Researcher: The target is a blue (type 1) copper domain-containing protein from Halomicrobium zhouii.

Target sequence: MAGCGGGGSSEPQGEVTAEVTLTEDEAFDPLRVHVAEGEAVRWINETGERRTVRANTEVDGSNEWELDLAIEAGETGAHTFQSSGVYSYHDAQDTHFLMCGAVAVGDTSEDDVGSLPCE

Starting nanobody, numbered sequentially: QVQLVESGGGLVQAGGSLRLSCAASGSISNIWSRGWYRQAPGKQRELVAAIMRNGFLIYADSVKGRFTISRDNAKNTVYLQMNSLKPGDTAVYYCNLGEKVGSKIVDYWGQGTQVTVSS

This is the structural model for those sequences.
């Protein structure tokens, strides 16, 4: 059976244009990345355990957003960003903000992110 | 050996103000964070406010706009100015210092000071 509309019936997903590694030293590397509106970031969990990338709206200048992306050891996860702005996040199990990062989207540059609590 | 000495707690009417102080002494080489936590009877200890090494400020949602954390590096002291106090702010307040040792945080705690807000 020809599934002519099959690929077109799925909700669009953005192209991954940036990657961030969760390192064994408990860091997001690189700390800041940029994507265009409609593009995605991929997180690669190189730690030995399950980690969760969680939106951190407590950072001044960050857009309000929600993310709670659980990534098993050795796996990846992705999120597509629709609107320009800064989107900050942290590792959900980190209660001291040792492990954080940010995505600059669209007209916002990495330099516009400013200070992060983990620096 | 790090010692944290708290002061400024007490009994206050709702709508009033208190200022907590926490002086740190002893040998500590890599301060990651200074902050305040509180614990009400029957509840878990929760973060109230923190200053990160890079100066980034963190506040719990329940105290934003009412509490201000600040520091005086010359005196190695952090302060918590508590305005517009509510009965729900009643708790033991603990001074905290986080020392970064490798990729981990070692927490030091003060003895706690009681803040009681009467209606």
């Amino acid at each position: 059976m020809a599934g002519c509309g099959g690929g077109g019936s799925s909700e669009p997903q953005g192209e991954v244009t940036a990657e961030v590694t969760l390192t064994e030293d408990e860091a997001f590397d690189p700390l800041r990345v940029h994507v265009a509106e409609g593009e995605a970031v991929r997180w690669i969990n190189e730690t030995g355990e399950r980690r969760t990338v969680r939106a951190n709206t407590e950072v001044d200048g960050s857009n309000e957003w929600e993310l709670d992306l659980a990534i098993e050891a050795g796996e990846t996860g992705a999120h597509t960003f629709q609107s320009s702005g800064v989107y900050s996040y942290h590792d959900a199990q980190d209660t001291h903000f040792l492990m954080c990062g940010a995505v600059a989207v669209g007209d916002t540059s990495e330099d516009d992110v400013g200070s992060l609590p983990c620096e | 050996q790090v010692q944290l000495v708290e002061s400024g707690g007490g009994l206050v009417q709702a709508g009033g103000s208190l200022r907590l102080s926490c002086a740190a002494s002893g040998s500590i080489s890599n301060i990651w964070s200074r902050g305040w936590y509180r614990q009400a009877p029957g509840k878990q200890r929760e973060l109230v406010a923190a200053i990160m090494r890079n100066g980034f400020l963190i506040y719990a949602d329940s105290v934003k706009g009412r509490f201000t954390i600040s520091r005086d590096n010359a005196k190695n002291t952090v302060y918590l100015q508590m305005n517009s106090l509510k009965p729900g702010d009643t708790a033991v307040y603990y001074c905290n210092l986080g020392e970064k040792v490798g990729s981990k945080i070692v927490d030091y705690w003060g003895q706690g000071t009681q803040v009681t807000v009467s209606s």

Modeller: All structures and binding outcomes here are computed predictions, not measurements.

Researcher: The first step is Y59H in CDR2, where the binder's Tyr59 grazes target Glu58. What happens?

Modeller: Predicted binding is about the same, so the starting design remains the template, our best so far. The histidine also only grazes Glu58.

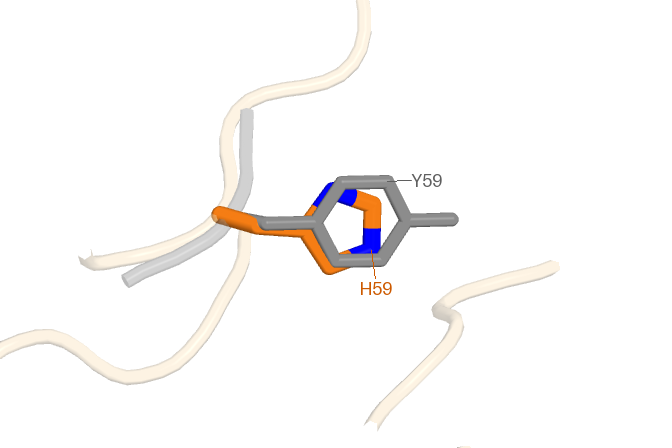
Y59H, with the old side chain gray and the new one orange; target residues, blue in close-ups, are too distant to appear. In every panel, a dashed line is a polar contact in that particular model; the discussion ignores those that don't recur across predictions.

Researcher: What about W32T+N54H+I58L? In CDR1, Trp32 hydrogen-bonds to the target's His96 backbone and rests against Leu98 and Cys118. In CDR2, Asn54 bonds to the target's Leu116 backbone, and Ile58 meets its Phe97.

Modeller: The combination is predicted to be harmful and is dropped. No reliable pose emerges, and the blame cannot be assigned to one replacement.

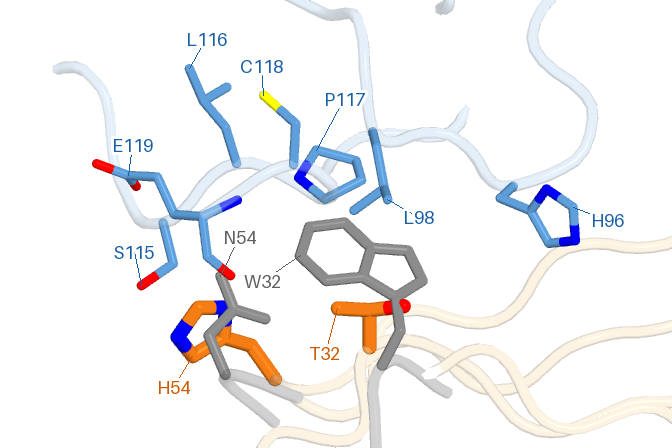
W32T and N54H near target His96, Leu98, Leu116 and Cys118.

Researcher: And M52N+L57T+I58R, all in CDR2? Met52 lies against target Pro117, Leu57 has no consistent contact, and Ile58 touches target Phe97.

Modeller: This is a large predicted gain and becomes the template. Asn52 contacts target Phe97 and hydrogen-bonds to the Pro117 backbone. Arg58 lies against target His90 and Phe97, bonding to His90 and the Asp94 backbone, while Thr57 skims Glu58 and Phe97.

Binder Trp32 and Ala50 now reach Phe97 too. Asn54 switches its backbone partner from target Leu116 to Glu119, and binder Lys100 leaves target Leu98. Enclosing the Phe97 ring while adding hydrogen bonds probably helps, though no replacement is isolated.

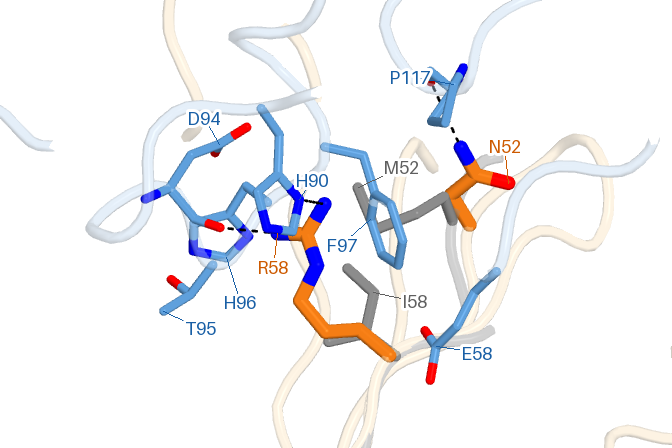
I58R and M52N near target His90, Asp94, Phe97 and Pro117, with the old binder overlaid on the new pose.

Researcher: How does A50T+F56H+T57I fare in CDR2? Ala50 touches target Phe97, Phe56 nestles among target Val59, Phe97, Ser115, Leu116 and Pro117, and Thr57 makes only glancing contact.

Modeller: The modelled interface deteriorates sharply, so the template stays. There is no dependable pose to inspect, but crowding Phe97 or making its surroundings more polar could be responsible.

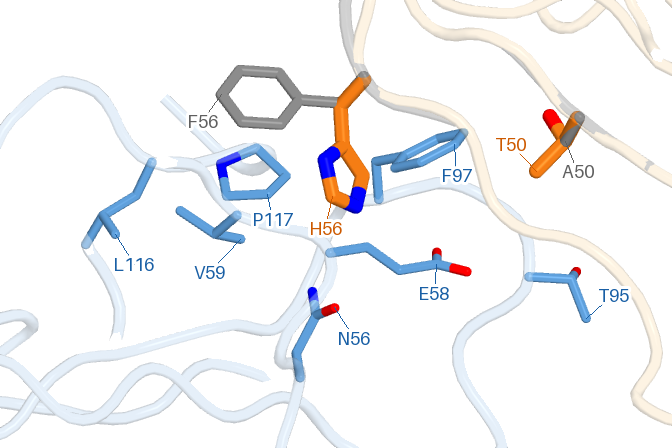
F56H and A50T overlaid on the earlier pose, near target Val59, Phe97 and Pro117.

Researcher: In CDR3, Ser103 brushes target Leu98. What does S103E do?

Modeller: It is predicted to be harmless but is not kept. The glutamate sits near target Asp25, also negative, apparently at little cost.

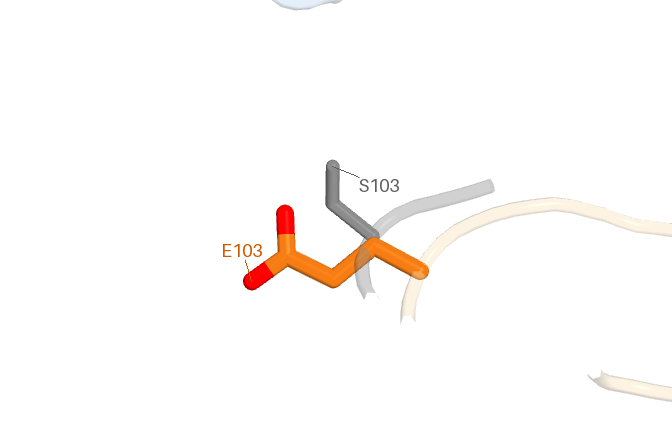
S103E, with no target residue near enough to draw.

Researcher: Binder Asn54 bonds to the backbone of target Glu119. What about N54G?

Modeller: Predicted binding holds steady, and the template keeps Asn54. Glycine makes no lasting contact, suggesting that this bond is dispensable.

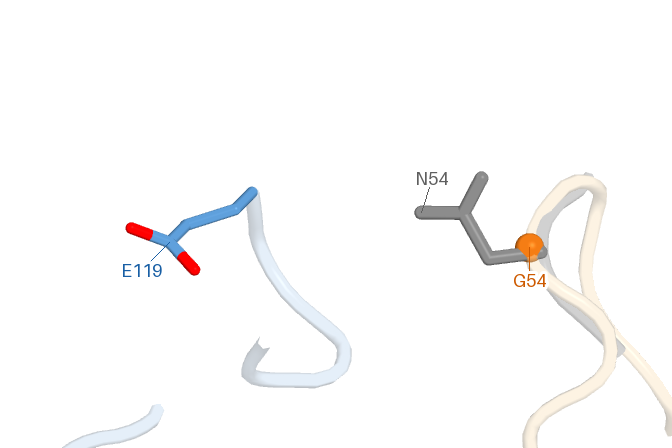
N54G beside target Glu119.

Researcher: And N96L, where Asn96 of CDR3 lightly touches target His96?

Modeller: The prediction hardly moves, and Asn96 stays. Leucine settles against His96, but that extra contact seems to add little.

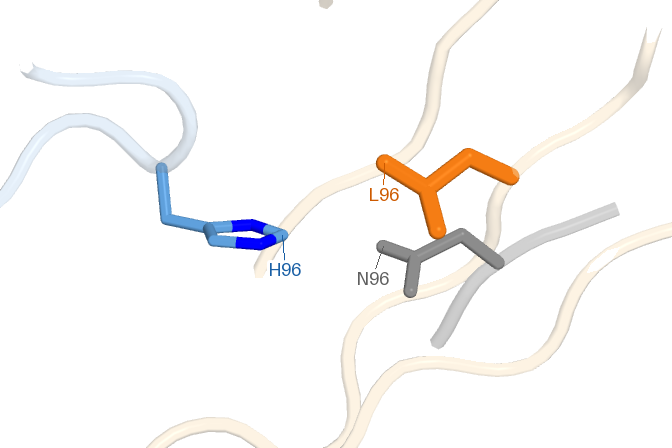
N96L beside target His96.

Researcher: Ser33 in CDR1 hydrogen-bonds to target His96. What follows from S33D?

Modeller: It is predicted to boost binding and joins the template. Asp33 keeps the bond and also presses against target His96 and Phe97, although binder Trp32 loses its Phe97 contact. A carboxylate may be a better partner for the histidine ring than a hydroxyl is.

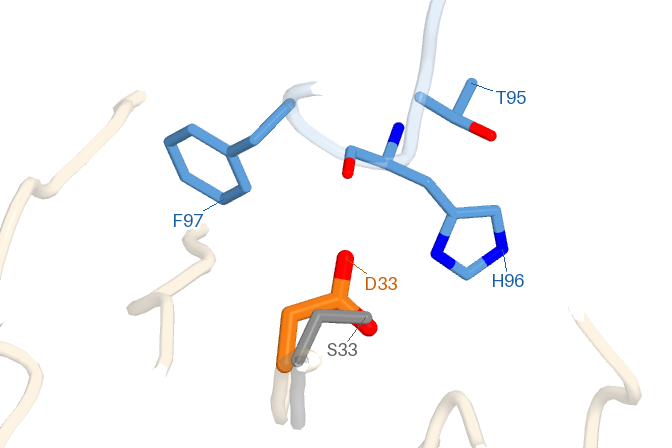
S33D with target Thr95, His96 and Phe97.

Researcher: Binder Thr57 skims target Glu58 and Phe97. Does T57K change anything?

Modeller: It is neutral in the prediction and is not adopted. Lysine only skims the same pair, so its positive charge apparently gains little from Glu58.

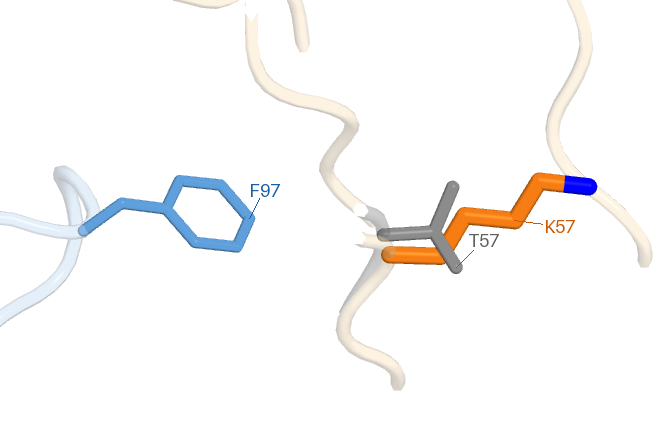
T57K beside target Phe97.

Researcher: What about F56M? The binder's ring touches target Val59, Phe97 and Ser115 through Pro117.

Modeller: The variant is a poorer predicted binder, so Phe56 stays. Methionine holds Ser115 through Pro117 but loses Val59 and Phe97. A slim, flexible chain seems unable to span this patch as the ring does.

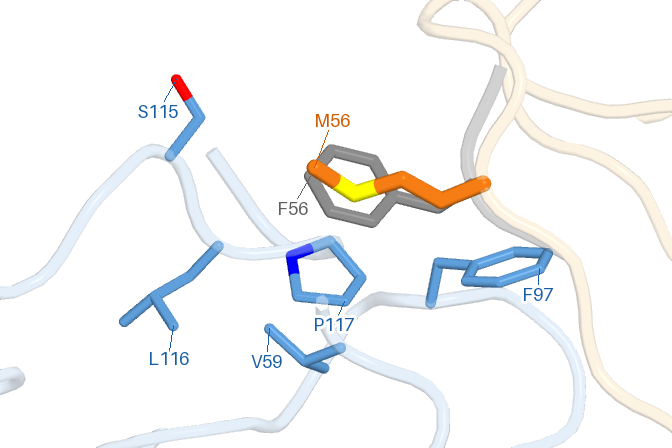
F56M among target Val59, Phe97, Ser115, Leu116 and Pro117.

Researcher: And T57Y, at the binder threonine bordering target Glu58 and Phe97?

Modeller: Modelled binding is essentially unchanged, as is the template. Tyrosine makes the same faint contacts, suggesting that side-chain size matters little here.

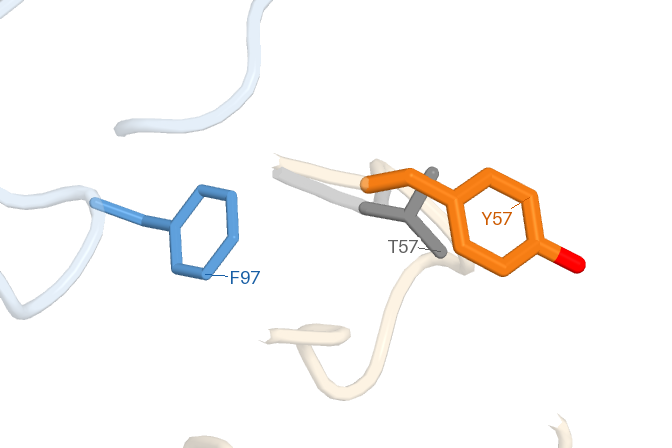
T57Y beside target Phe97.

Researcher: Binder Tyr59 still grazes target Glu58. How does Y59L do?

Modeller: It brings neither a predicted gain nor a loss and is set aside. Leu59 bonds to Glu58 through its own backbone, which alone seems insufficient.

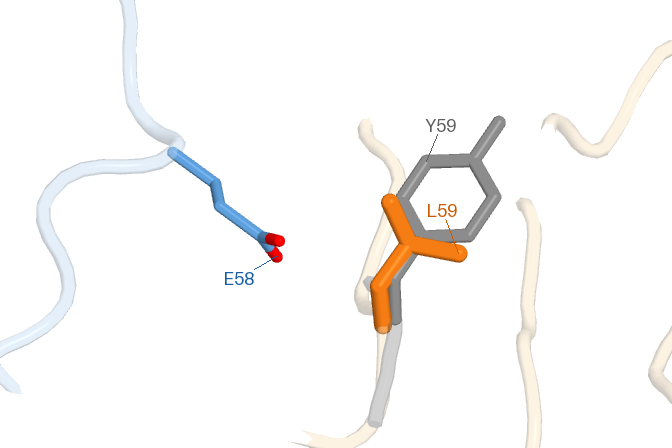
Y59L beside target Glu58.

Researcher: The next step is D33S+Y59V+G98Y. Binder Asp33 engages target His96 and Phe97, Tyr59 grazes target Glu58, and Gly98 in CDR3 just reaches His96.

Modeller: Together they are predicted to diminish binding and are discarded. Ser33 keeps the His96 bond and Phe97 contact but no longer packs against His96. Val59's backbone bonds to Glu58, and Tyr98 meets target His96 and Leu98.

Binder Tyr37 gains bonds to target Thr95 and His96 and leans on the latter, while binder Ile105 and Asp107 lose their hold on His96. Undoing S33D plausibly contributes, but this rearrangement may too.

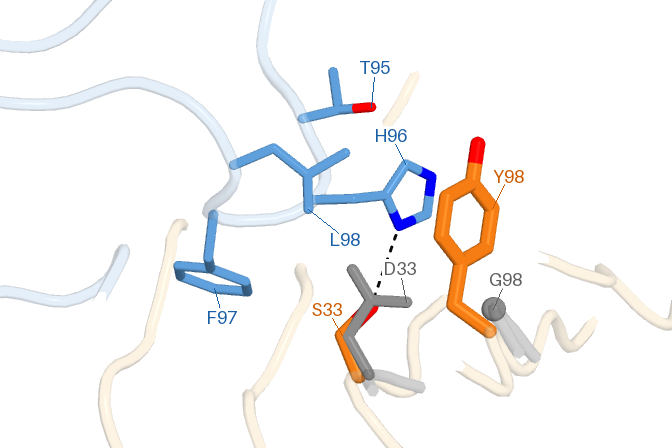
D33S and G98Y with target Thr95, His96, Phe97 and Leu98.

Researcher: What does F56W do where binder Phe56 spans target Val59, Phe97 and Ser115 through Pro117?

Modeller: It gives a predicted loss and is not kept. Tryptophan retains those contacts except Ser115. Since methionine also falls short, the patch seems to prefer phenylalanine's shape over hydrophobic bulk in general.

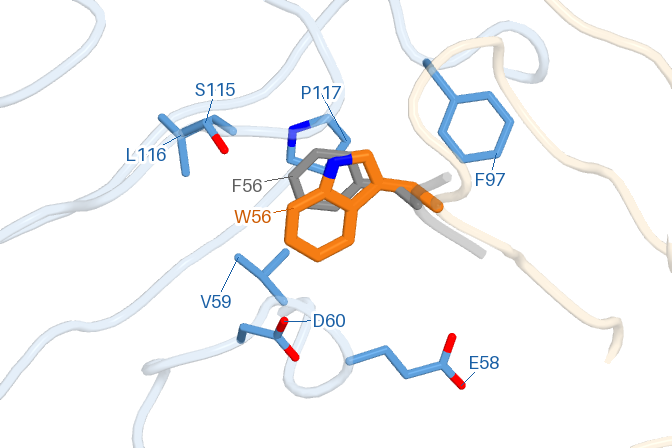
F56W among target Val59, Phe97, Ser115, Leu116 and Pro117.

Researcher: And N96L on the current template, with binder Asn96 still at the fringe of target His96?

Modeller: It is again predicted to be harmless and is left out. This time leucine scarcely reaches His96, so it probably has little to contribute.

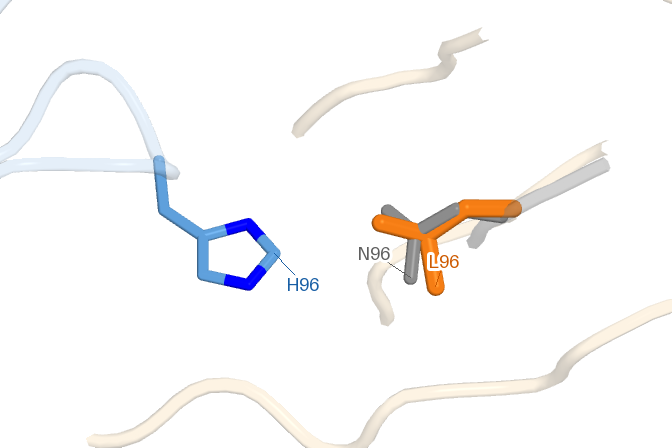
N96L near target His96.

Researcher: What about A50L+F56W+R58V? All three binder residues touch target Phe97; Phe56 also covers the neighbouring patch, and Arg58 bonds to target His90 and Asp94.

Modeller: The modelled interface deteriorates, and the template stands. All three still touch Phe97, but binder Asp33 and Asn52 no longer do. Val58 trades His90 and Asp94 for target Glu58. Trp56 bonds to the Glu58 backbone and keeps target Pro117 but loses Val59, Ser115 and Leu116, while binder Lys100 regains target Leu98. F56W alone is already unfavorable, so the other replacements' effects are uncertain.

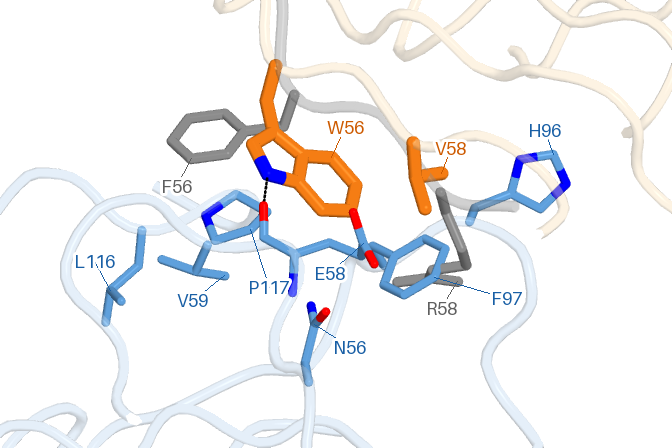
F56W and R58V near target Glu58, Val59, Phe97 and Pro117.

Researcher: How does Y59H fare on this template, where binder Tyr59 only brushes target Glu58?

Modeller: It is predicted to be helpful and is carried forward. His59 rests against Glu58 and hydrogen-bonds to it through both backbone and side chain, the latter being impossible for leucine. The same replacement is neutral in the starting design, so the intervening changes probably position it to reach Glu58.

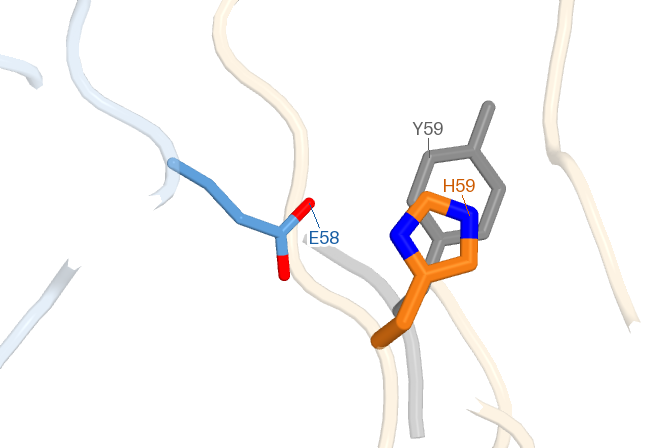
Y59H beside target Glu58.

Researcher: And R58Y? Binder Arg58 lies against target His90 and Phe97 and bonds to His90 and the Asp94 backbone.

Modeller: Predicted binding is comparable, and Arg58 stays. Tyrosine touches both rings without those bonds, and binder Phe56 loses its Phe97 contact. Reaching the two rings may matter more than charge or hydrogen bonding.

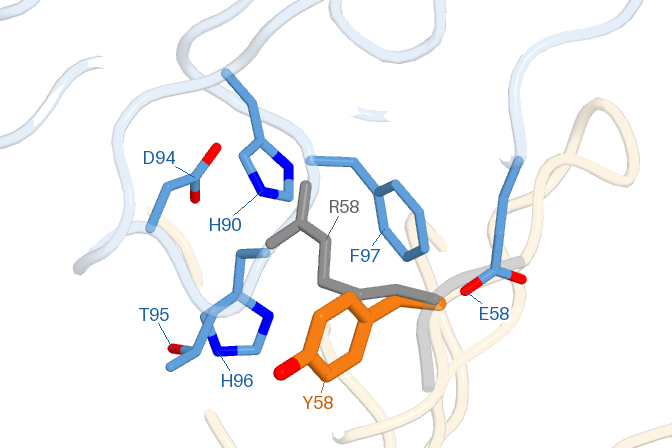
R58Y with target His90, Asp94 and Phe97.

Researcher: Which design is best overall?

Modeller: The one carrying S33D+M52N+L57T+I58R+Y59H is a far better predicted binder than the start, with a confidently modelled interface.

Its sequence is: QVQLVESGGGLVQAGGSLRLSCAASGSISNIWDRGWYRQAPGKQRELVAAINRNGFTRHADSVKGRFTISRDNAKNTVYLQMNSLKPGDTAVYYCNLGEKVGSKIVDYWGQGTQVTVSS

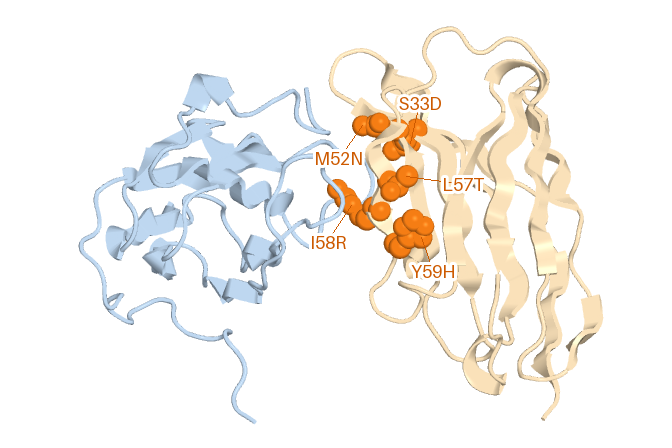
The final complex, with the target pale blue, the binder pale orange and side chains that differ from the start as orange spheres.

Researcher: What does this target want from a binder?

Modeller: The predictions favor surrounding its Phe97 and His96. Around Phe97, they favor phenylalanine at binder position 56 and a side chain at 58 that also reaches target His90, such as arginine or tyrosine. Small Ala50 and polar Asn52 complete that site, though neither is tested alone. Target His96 is best served by binder Asp33, alongside Trp32, Ile105 and Asp107. With these in place, histidine at 59 suits target Glu58.

The single replacements at binder positions 54, 57, 96 and 103 make little difference. The predictions argue against methionine or tryptophan at 56, and against combinations that disturb several of these central contacts at once.